# Side-chain swaps in a minibinder against a NUDIX hydrolase

The target is a bacterial NUDIX hydrolase.

Target sequence: MHDPFTGYVRVKVVCLFTHRGRLLAIDSFDPTKQQHFWVPIGGRVEFGETSSQAIVREVREELSAEIADLKRLGVLENLFTFDGGEGHEIVFVYDARFVDGAMYEADLVSGLEGEEPFTAHWIGPLVPAHDRPLYPDGLADLISDGGA

Starting binder sequence: SLERELRRLRRRYLRAARRGESDEEQLRLYAEFVEAYRALLENIEGEEAREGLREFLRETFREVREIRAERAAAR

Here is the predicted structure of the unmutated complex.
């Protein structure tokens, strides 16, 4: 089984956009597990940028949106399997707000990660349905600390 | 052509958003649009062409978001 995650540790950043007790999360699917799961908006930290620069860039690229009032909430170590492969990530977790209030009015937010389209939804309460976990593990603790 | 089909689906998706059609219908049109995008992406070469196509999607998604927000504000 080939998986581009195998053999190295990646640095990722995610941002917890919250509104009225809900979290903006991407609907993702693992074809090997046959399982849908939720992840926050985010992406890879690239060479030469800080994690805060990365999340600003990712939101612009993925959602065509501007953010403000960035606050680092913590760092998670994410060890997981996806599509039959093993993954290992260091994940910087941010809080921020969208500058354009229209983001909070949209009940379905579409975006593009690299070449892959995705949809994101305001999910909540943060206790997930029995078949759709929120990853990476540990996010719920950071949301409570950050005042979701 | 795949390009023509993609442009056609974009117009239908934007129109559905402007008319405030049901969320089920708009999601269906989104899925058709994305499928057309994937088909075209598999058949183009060169980073400039691929970047142009990605930009086309980003613009479409931004337009739909703005339309939906505008309708929400009118309520």
């Amino acid at each position: 089984m080939h998986d581009p995650f195998t053999g190295y540790v990646r640095v990722k950043v995610v941002c917890l956009f919250t509104h009225r007790g809900r979290l903006l999360a991407i609907d993702s699917f693992d074809p090997t597990k046959q399982q849908h799961f939720w992840v926050p908006i985010g992406g890879r930290v690239e060479f030469g940028e800080t994690s805060s620069q990365a999340i600003v860039r990712e939101v612009r690229e993925e959602l065509s949106a501007e953010i403000a009032d960035l606050k680092r909430l913590g760092v998670l170590e994410n060890l997981f399997t996806f599509d039959g492969g093993e993954g290992h990530e260091i994940v910087f977790v941010y809080d921020a707000r969208f500058v354009d209030g229209a983001m909070y009015e949209a009940d379905l937010v579409s975006g593009l990660e690299g070449e892959e389209p995705f949809t994101a939804h305001w999910i909540g309460p943060l206790v997930p349905a029995h078949d759709r976990p929120l990853y990476p593990d540990g996010l719920a603790d950071l949301i409570s600390d950050g005042g979701a | 052509s795949l390009e023509r089909e993609l442009r056609r689906l974009r117009r239908r998706y934007l129109r559905a958003a402007r008319r405030g059609e049901s969320d089920e219908e708009q999601l269906r049109l989104y899925a058709e649009f994305v499928e057309a995008y994937r088909a075209l992406l598999e058949n183009i070469e060169g980073e400039e062409a691929r970047e142009g196509l990605r930009e086309f999607l980003r613009e479409t998604f931004r337009e739909v978001r703005e339309i939906r927000a505008e309708r929400a504000a009118a309520r």

Every structure and binding outcome here is a computed prediction, not a measurement.

1. Would p.Tyr13Phe/p.Arg54Lys mature the starting binder's affinity? Prediction: no, it erodes affinity. In helix 1, binder Tyr13 only grazes target Ser110, and phenylalanine makes no lasting contact. In helix 3, Lys54 still packs against target Leu112 and Glu115 but lacks arginine's salt bridge to Glu115. Binder Arg68 also loses its bridge to target Asp107. These losses may contribute, though neither swap is tested alone. The starting sequence remains the working design.

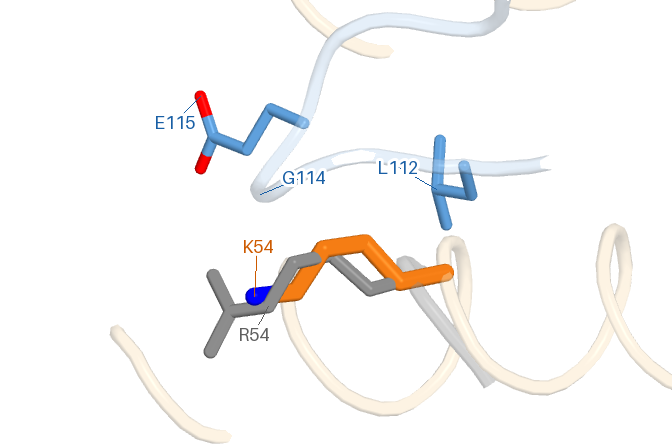
The p.Arg54Lys swap beside target Leu112, Gly114 and Glu115, with the old side chain gray, the new one orange and target residues blue. Only one of the repeated predictions is pictured each time, with dashes for its possible hydrogen bonds; the discussion ignores those that don't recur across predictions.

2. Can p.Arg4Glu/p.Ser22Pro out-bind the working design? Prediction: no, it roughly ties. Binder position 4, in helix 1, and position 22, in a loop, have no stable contact with the target before or after. That is probably why even a charge reversal and a proline matter so little. Neither swap is kept.

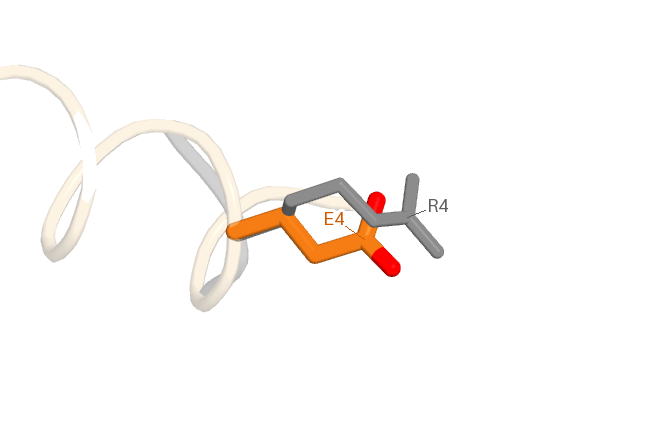
The p.Arg4Glu swap, with no target residue near enough to draw.

3. Is p.Arg68Asp/p.Ala69Arg worth synthesizing for tighter binding? Prediction: no, it probably binds worse. Late in binder helix 3, Arg68 pairs with target Asp107, whereas aspartate merely brushes target Ala106 and Leu108. Binder Arg69 keeps alanine's contact with target Ala102 and adds a salt bridge to Asp100. Placing an acid near the target's Asp107 may cost more than that bridge returns, or arginine may fit poorly at 69. Both are dropped.

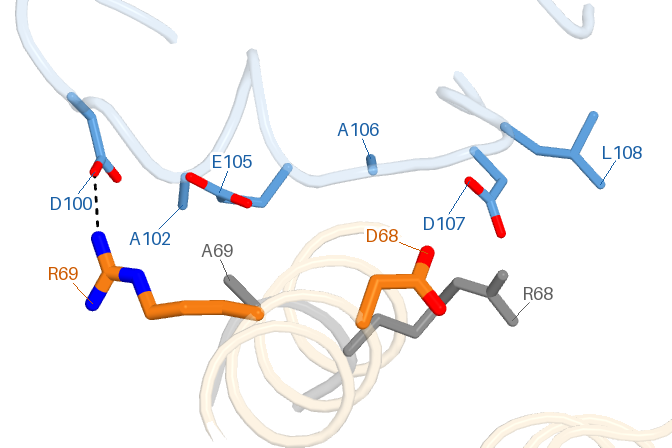
The p.Arg68Asp/p.Ala69Arg swaps near target Asp100, Ala102, Ala106, Asp107 and Leu108.

4. Is p.Tyr30His/p.Arg62Val better, worse or the same for binding? Prediction: better. In binder helix 2, His30 preserves tyrosine's packing against target Thr119 and adds a hydrogen bond to Ser110. The shorter ring, with its polar nitrogens, seems well placed for that strand's hydroxyl. Binder position 62 only skims target Ser64 as either residue. Elsewhere, binder Leu57 settles onto target Pro117 and Arg68 gives up its salt bridge. Histidine offers the clearer explanation, but the swaps share the credit and both enter the working design.

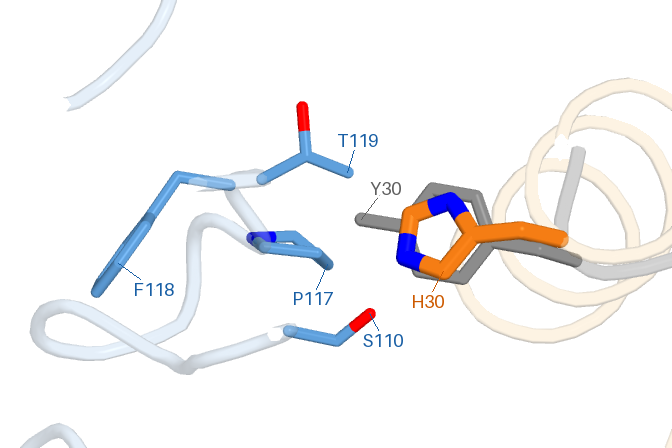
The p.Tyr30His swap with target Ser110, Pro117, Phe118 and Thr119.

5. How should p.Phe61Val/p.Val62Thr rank against the working design? Prediction: far below it. Binder Phe61, in helix 3, lies across target Ser110, Gly111 and Pro117, while Val62 is marginal to the interface. The variant has no reliable bound structure, so its new contacts are unknown. Glycine leaves room for a broad ring to approach the backbone, and valine plausibly cannot fill that space. The pair is rejected.

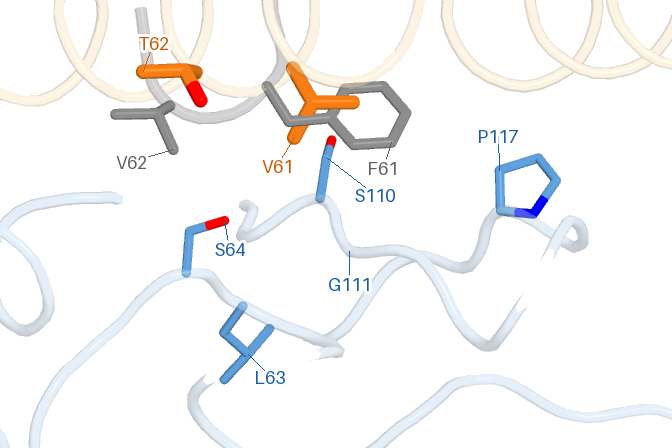
The p.Phe61Val/p.Val62Thr swaps with target Ser64, Ser110, Gly111 and Pro117.

6. How does p.Tyr37Arg/p.Arg68Asn change binding? Prediction: it leaves binding about as it is. Binder Tyr37, in helix 2, packs against target Glu115 and Pro117 and hydrogen-bonds to the Glu115 backbone. Arginine keeps that bond and trades the packing for a salt bridge to Glu115. However, binder Arg38 and Arg50 lose their bridges to target Glu116 and Glu115, and binder Leu41 leaves Glu115. Asn68 grazes target Ala106 where arginine rested on Leu108. Gains and losses may cancel, and the working design stays.

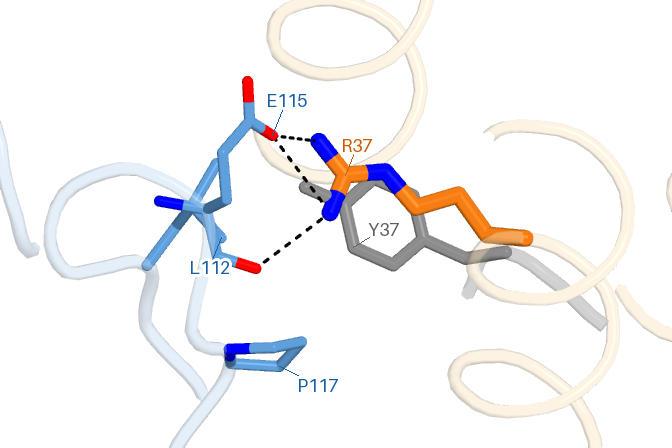
The p.Tyr37Arg swap with target Leu112, Glu115 and Pro117.

7. Would p.Val34Tyr/p.Arg68Met count as affinity maturation? Prediction: no, it erodes affinity sharply. In binder helix 2, Tyr34 packs against target Pro117 as valine does and adds a hydrogen bond to Glu116. Met68 contacts target Ala106 in place of Leu108. Binder Leu57 loses Pro117, which suggests that the bulky tyrosine disturbs the fit around the proline, although methionine could also be responsible. Neither is carried forward.

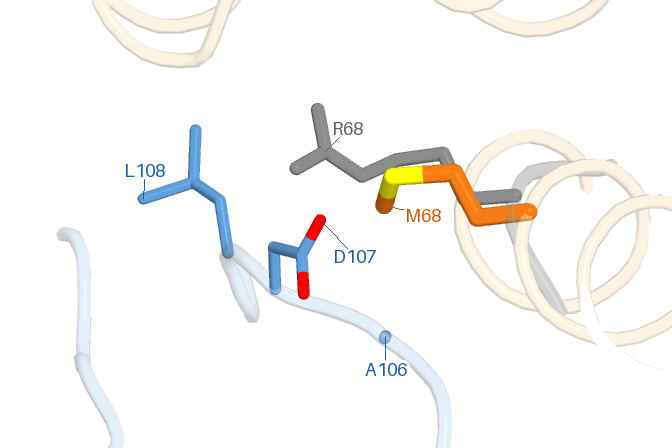
The p.Arg68Met swap with target Ala106, Asp107 and Leu108.

8. Can p.Arg50Ile/p.Phe61Leu bind more tightly than the working design? Prediction: no, it falls far short. No dependable complex emerges. Isoleucine cannot form the salt bridge from binder Arg50, in helix 3, to target Glu115. Leucine is hydrophobic but lacks the flat face that binder Phe61 lays over target Ser110 and Gly111. Either loss could explain the result, and both swaps are discarded.

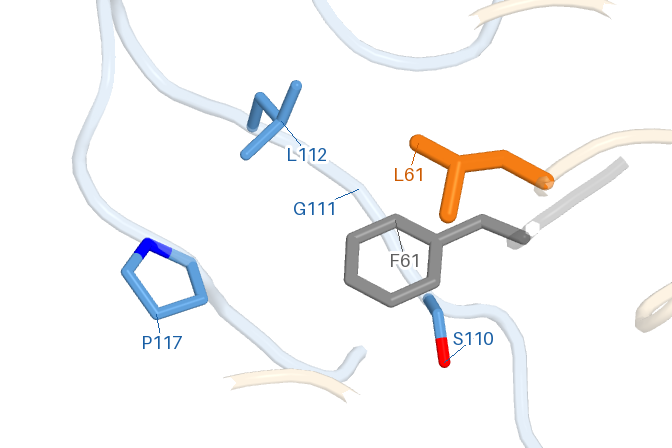
The p.Phe61Leu swap with target Ser110, Gly111, Leu112 and Pro117.

9. If tighter binding is the goal, is p.His30Leu/p.Arg68Met worth making? Prediction: no, it probably binds much worse. The binder's placement becomes uncertain. Leucine cannot reproduce the hydrogen bond from binder His30 to target Ser110, and methionine replaces the arginine lying against target Leu108. Met68 also features in the large drop at step 7, so position 30 cannot take all the blame. The working design is unchanged.

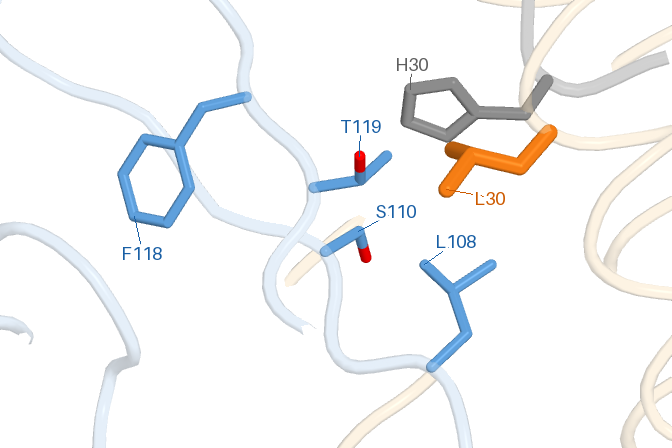
The p.His30Leu swap with target Leu108, Ser110, Phe118 and Thr119.

10. Is p.Arg50Leu/p.Arg65Lys a better, worse or equal binder? Prediction: much worse. There is no trustworthy binding arrangement to inspect. Leucine removes the charge that pairs binder position 50 with target Glu115. Binder Arg65, in helix 3, packs against target Met103 and hydrogen-bonds to the backbone of Leu63 and Ser64. Lysine keeps the charge but may not span those backbone groups as arginine's forked tip does. Both arginines stay.

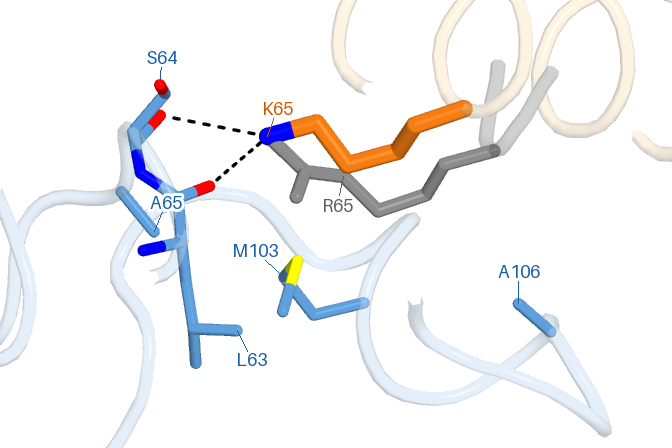
The p.Arg65Lys swap with target Leu63, Ser64 and Met103.

11. Where does p.Val34Ser/p.Arg54Lys rank beside the working design? Prediction: above it. Binder Ser34 still meets target Pro117, with less bulk. Lys54 again keeps its packing on target Leu112 and Glu115 without the salt bridge. Binder Arg58 gains a hydrogen bond to the backbone of target Glu61, and binder Arg65 reaches target Val109. A smaller residue at 34 may let the helices seat better. Lys54 also appears in the setback at step 1, so its partner swap or surroundings seem to matter. Both swaps are kept.

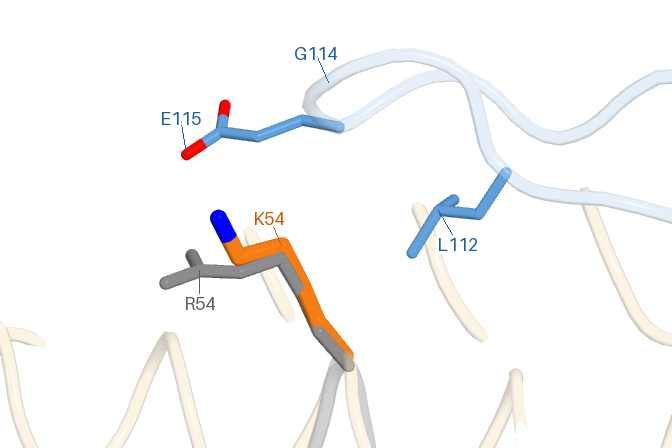
The p.Arg54Lys swap next to target Leu112, Gly114 and Glu115.

12. What does p.Ser34Val/p.Val62Arg do to binding? Prediction: it weakens it greatly. Both binder positions return to their starting residues. Val34 still packs against target Pro117, Arg62 only brushes target Ser64, much as valine does, and binder Arg65 loses target Val109. These modest contact changes do not explain so large a drop. It does suggest that Ser34, Val62 or both are valuable, and they remain.

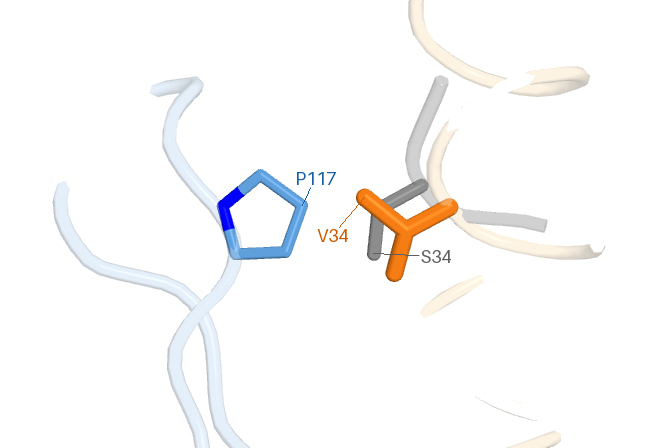
The p.Ser34Val swap against target Pro117.

13. Is p.Ser34Thr/p.Ala69Arg an affinity-maturing change? Prediction: no, affinity falls steeply. Binder Thr34 retains target Pro117, and Arg69 again touches target Ala102 and bridges to Asp100. Despite some added packing elsewhere, binder Phe61 loses target Pro117, Arg58 loses its backbone hydrogen bond and Arg65 leaves target Val109. Threonine branches like valine and may crowd the proline, or the long arginine may shift helix 3. Neither swap is adopted.

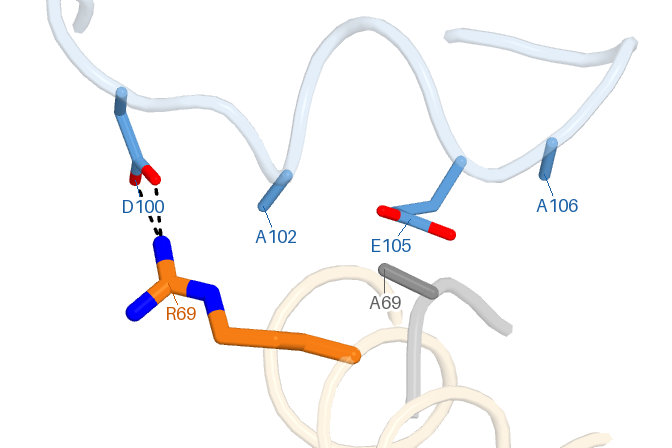
The p.Ala69Arg swap with target Asp100, Ala102, Glu105 and Ala106.

14. Can p.Arg38Phe/p.Ala69Met outdo the working design? Prediction: no, it falls well short. In binder helix 2, Phe38 replaces a salt bridge to target Glu116 with packing against Glu116 and Pro117. Binder Met69 extends beyond target Ala102 to Gly101 and Glu105, while Arg65 loses target Val109. A nonpolar ring probably suits glutamate less than arginine does, and every enlargement of Ala69 has accompanied a decline. The pair is set aside.

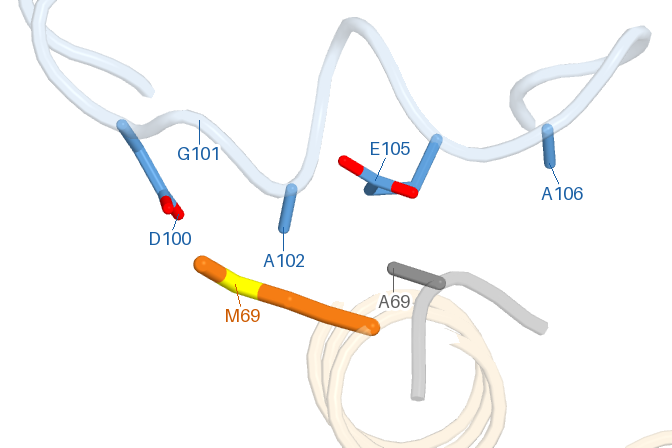
The p.Ala69Met swap with target Gly101, Ala102 and Glu105.

15. Does p.Arg50Lys/p.Leu57Tyr merit synthesis as a tighter binder? Prediction: no, it probably binds far worse. Binder Lys50 hardly reaches target Glu115, so the salt bridge disappears although the charge remains. In helix 3, Tyr57 adds target Leu112 to leucine's contact with Pro117, but binder Phe61 loses Pro117 and picks up target Leu63. Lysine may be too short, and tyrosine may displace the neighboring ring. Neither is retained.

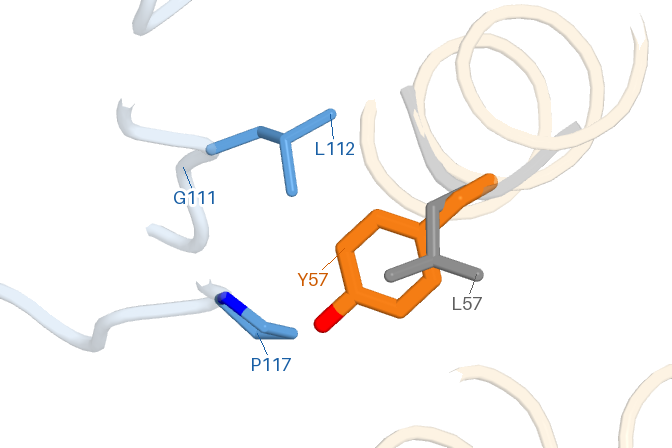
The p.Leu57Tyr swap with target Gly111, Leu112 and Pro117.

16. Is binding better, worse or the same with p.Tyr37Asn/p.Phe61Ile? Prediction: far worse. No convincing complex forms. Asparagine is probably too short to replace binder Tyr37 against target Leu112, Glu115 and Pro117. Isoleucine, like valine and leucine earlier, removes the ring that binder position 61 places over target Gly111. That recurring pattern implicates Phe61, though it never changes alone. Both rings stay.

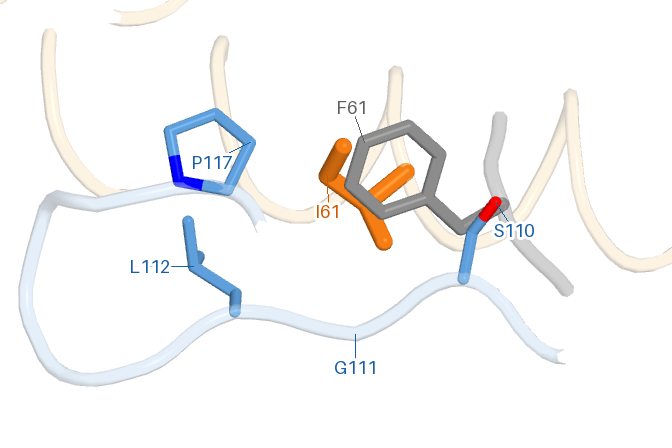
The p.Phe61Ile swap with target Ser110, Gly111, Leu112 and Pro117.

17. How should p.Tyr13Phe/p.Glu42Ala be ranked against the working design? Prediction: above it. Binder Tyr13 by now hydrogen-bonds to target Ser110, whereas phenylalanine only grazes it. Binder position 42, in helix 2, has no lasting target contact as either residue. Binder His30 gains packing on target Ser110, Asp23 on target Leu108, and Arg65 moves from target Val109 to Ala102. Removing the hydroxyl may make room for His30, which is absent in step 1, and removing Glu42 may ease repulsion from this acidic target. The contacts cannot settle which matters. Both are kept.

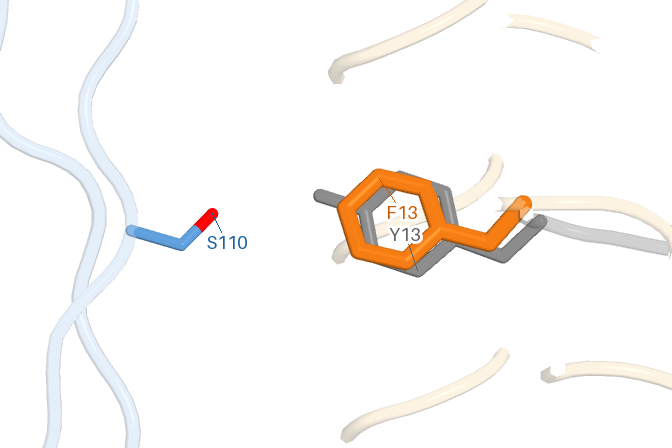
The p.Tyr13Phe swap near target Ser110.

The best design overall carries p.Tyr13Phe/p.Tyr30His/p.Val34Ser/p.Glu42Ala/p.Arg54Lys/p.Arg62Val. It is predicted to bind far better than the start, with a confidently modelled interface.

Final binder sequence: SLERELRRLRRRFLRAARRGESDEEQLRLHAEFSEAYRALLANIEGEEAREGLKEFLRETFVEVREIRAERAAAR

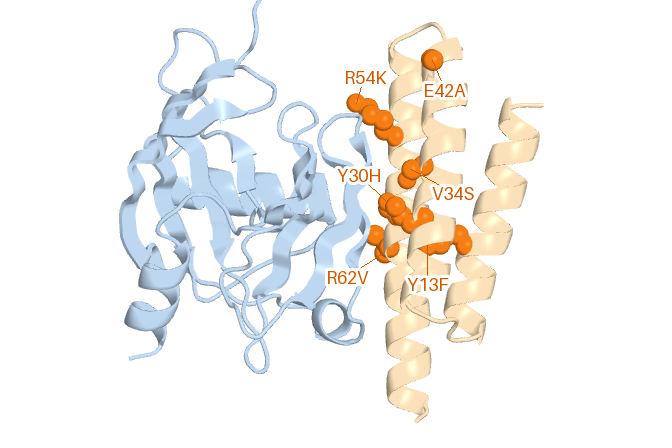
The whole final complex, with the target pale blue, the binder pale orange and side chains that differ from the start as orange spheres.

What does this target want from a binder? The predictions favor helices 2 and 3 lying across the target stretch from Leu108 to His121, with the caution that every swap was judged in a pair. At the center, they favor binder Phe61 over target Ser110, Gly111 and Pro117, Leu57 and a small Ser34 against Pro117, and a polar ring, His30, at Ser110 and Thr119.

Around target Glu115 and Glu116, they favor arginine at binder positions 38 and 50 and a long hydrogen-bond donor, such as tyrosine, at 37. Lysine can serve at binder position 54. Farther along helix 3, they favor Arg65 for the target backbone at Leu63 and Ser64, Arg68 by target Leu108, and a small Ala69 against target Ala102. Phe13, Ala42 and Val62 accompany predicted gains with little or no direct contact.

The predictions argue against aliphatic replacements for binder Phe61, giving up Arg50, extra bulk at 34, 57 or 69, and methionine or aspartate at 68. An added contact often accompanies weaker predicted binding here, so judge each swap by what happens to its neighbors as well.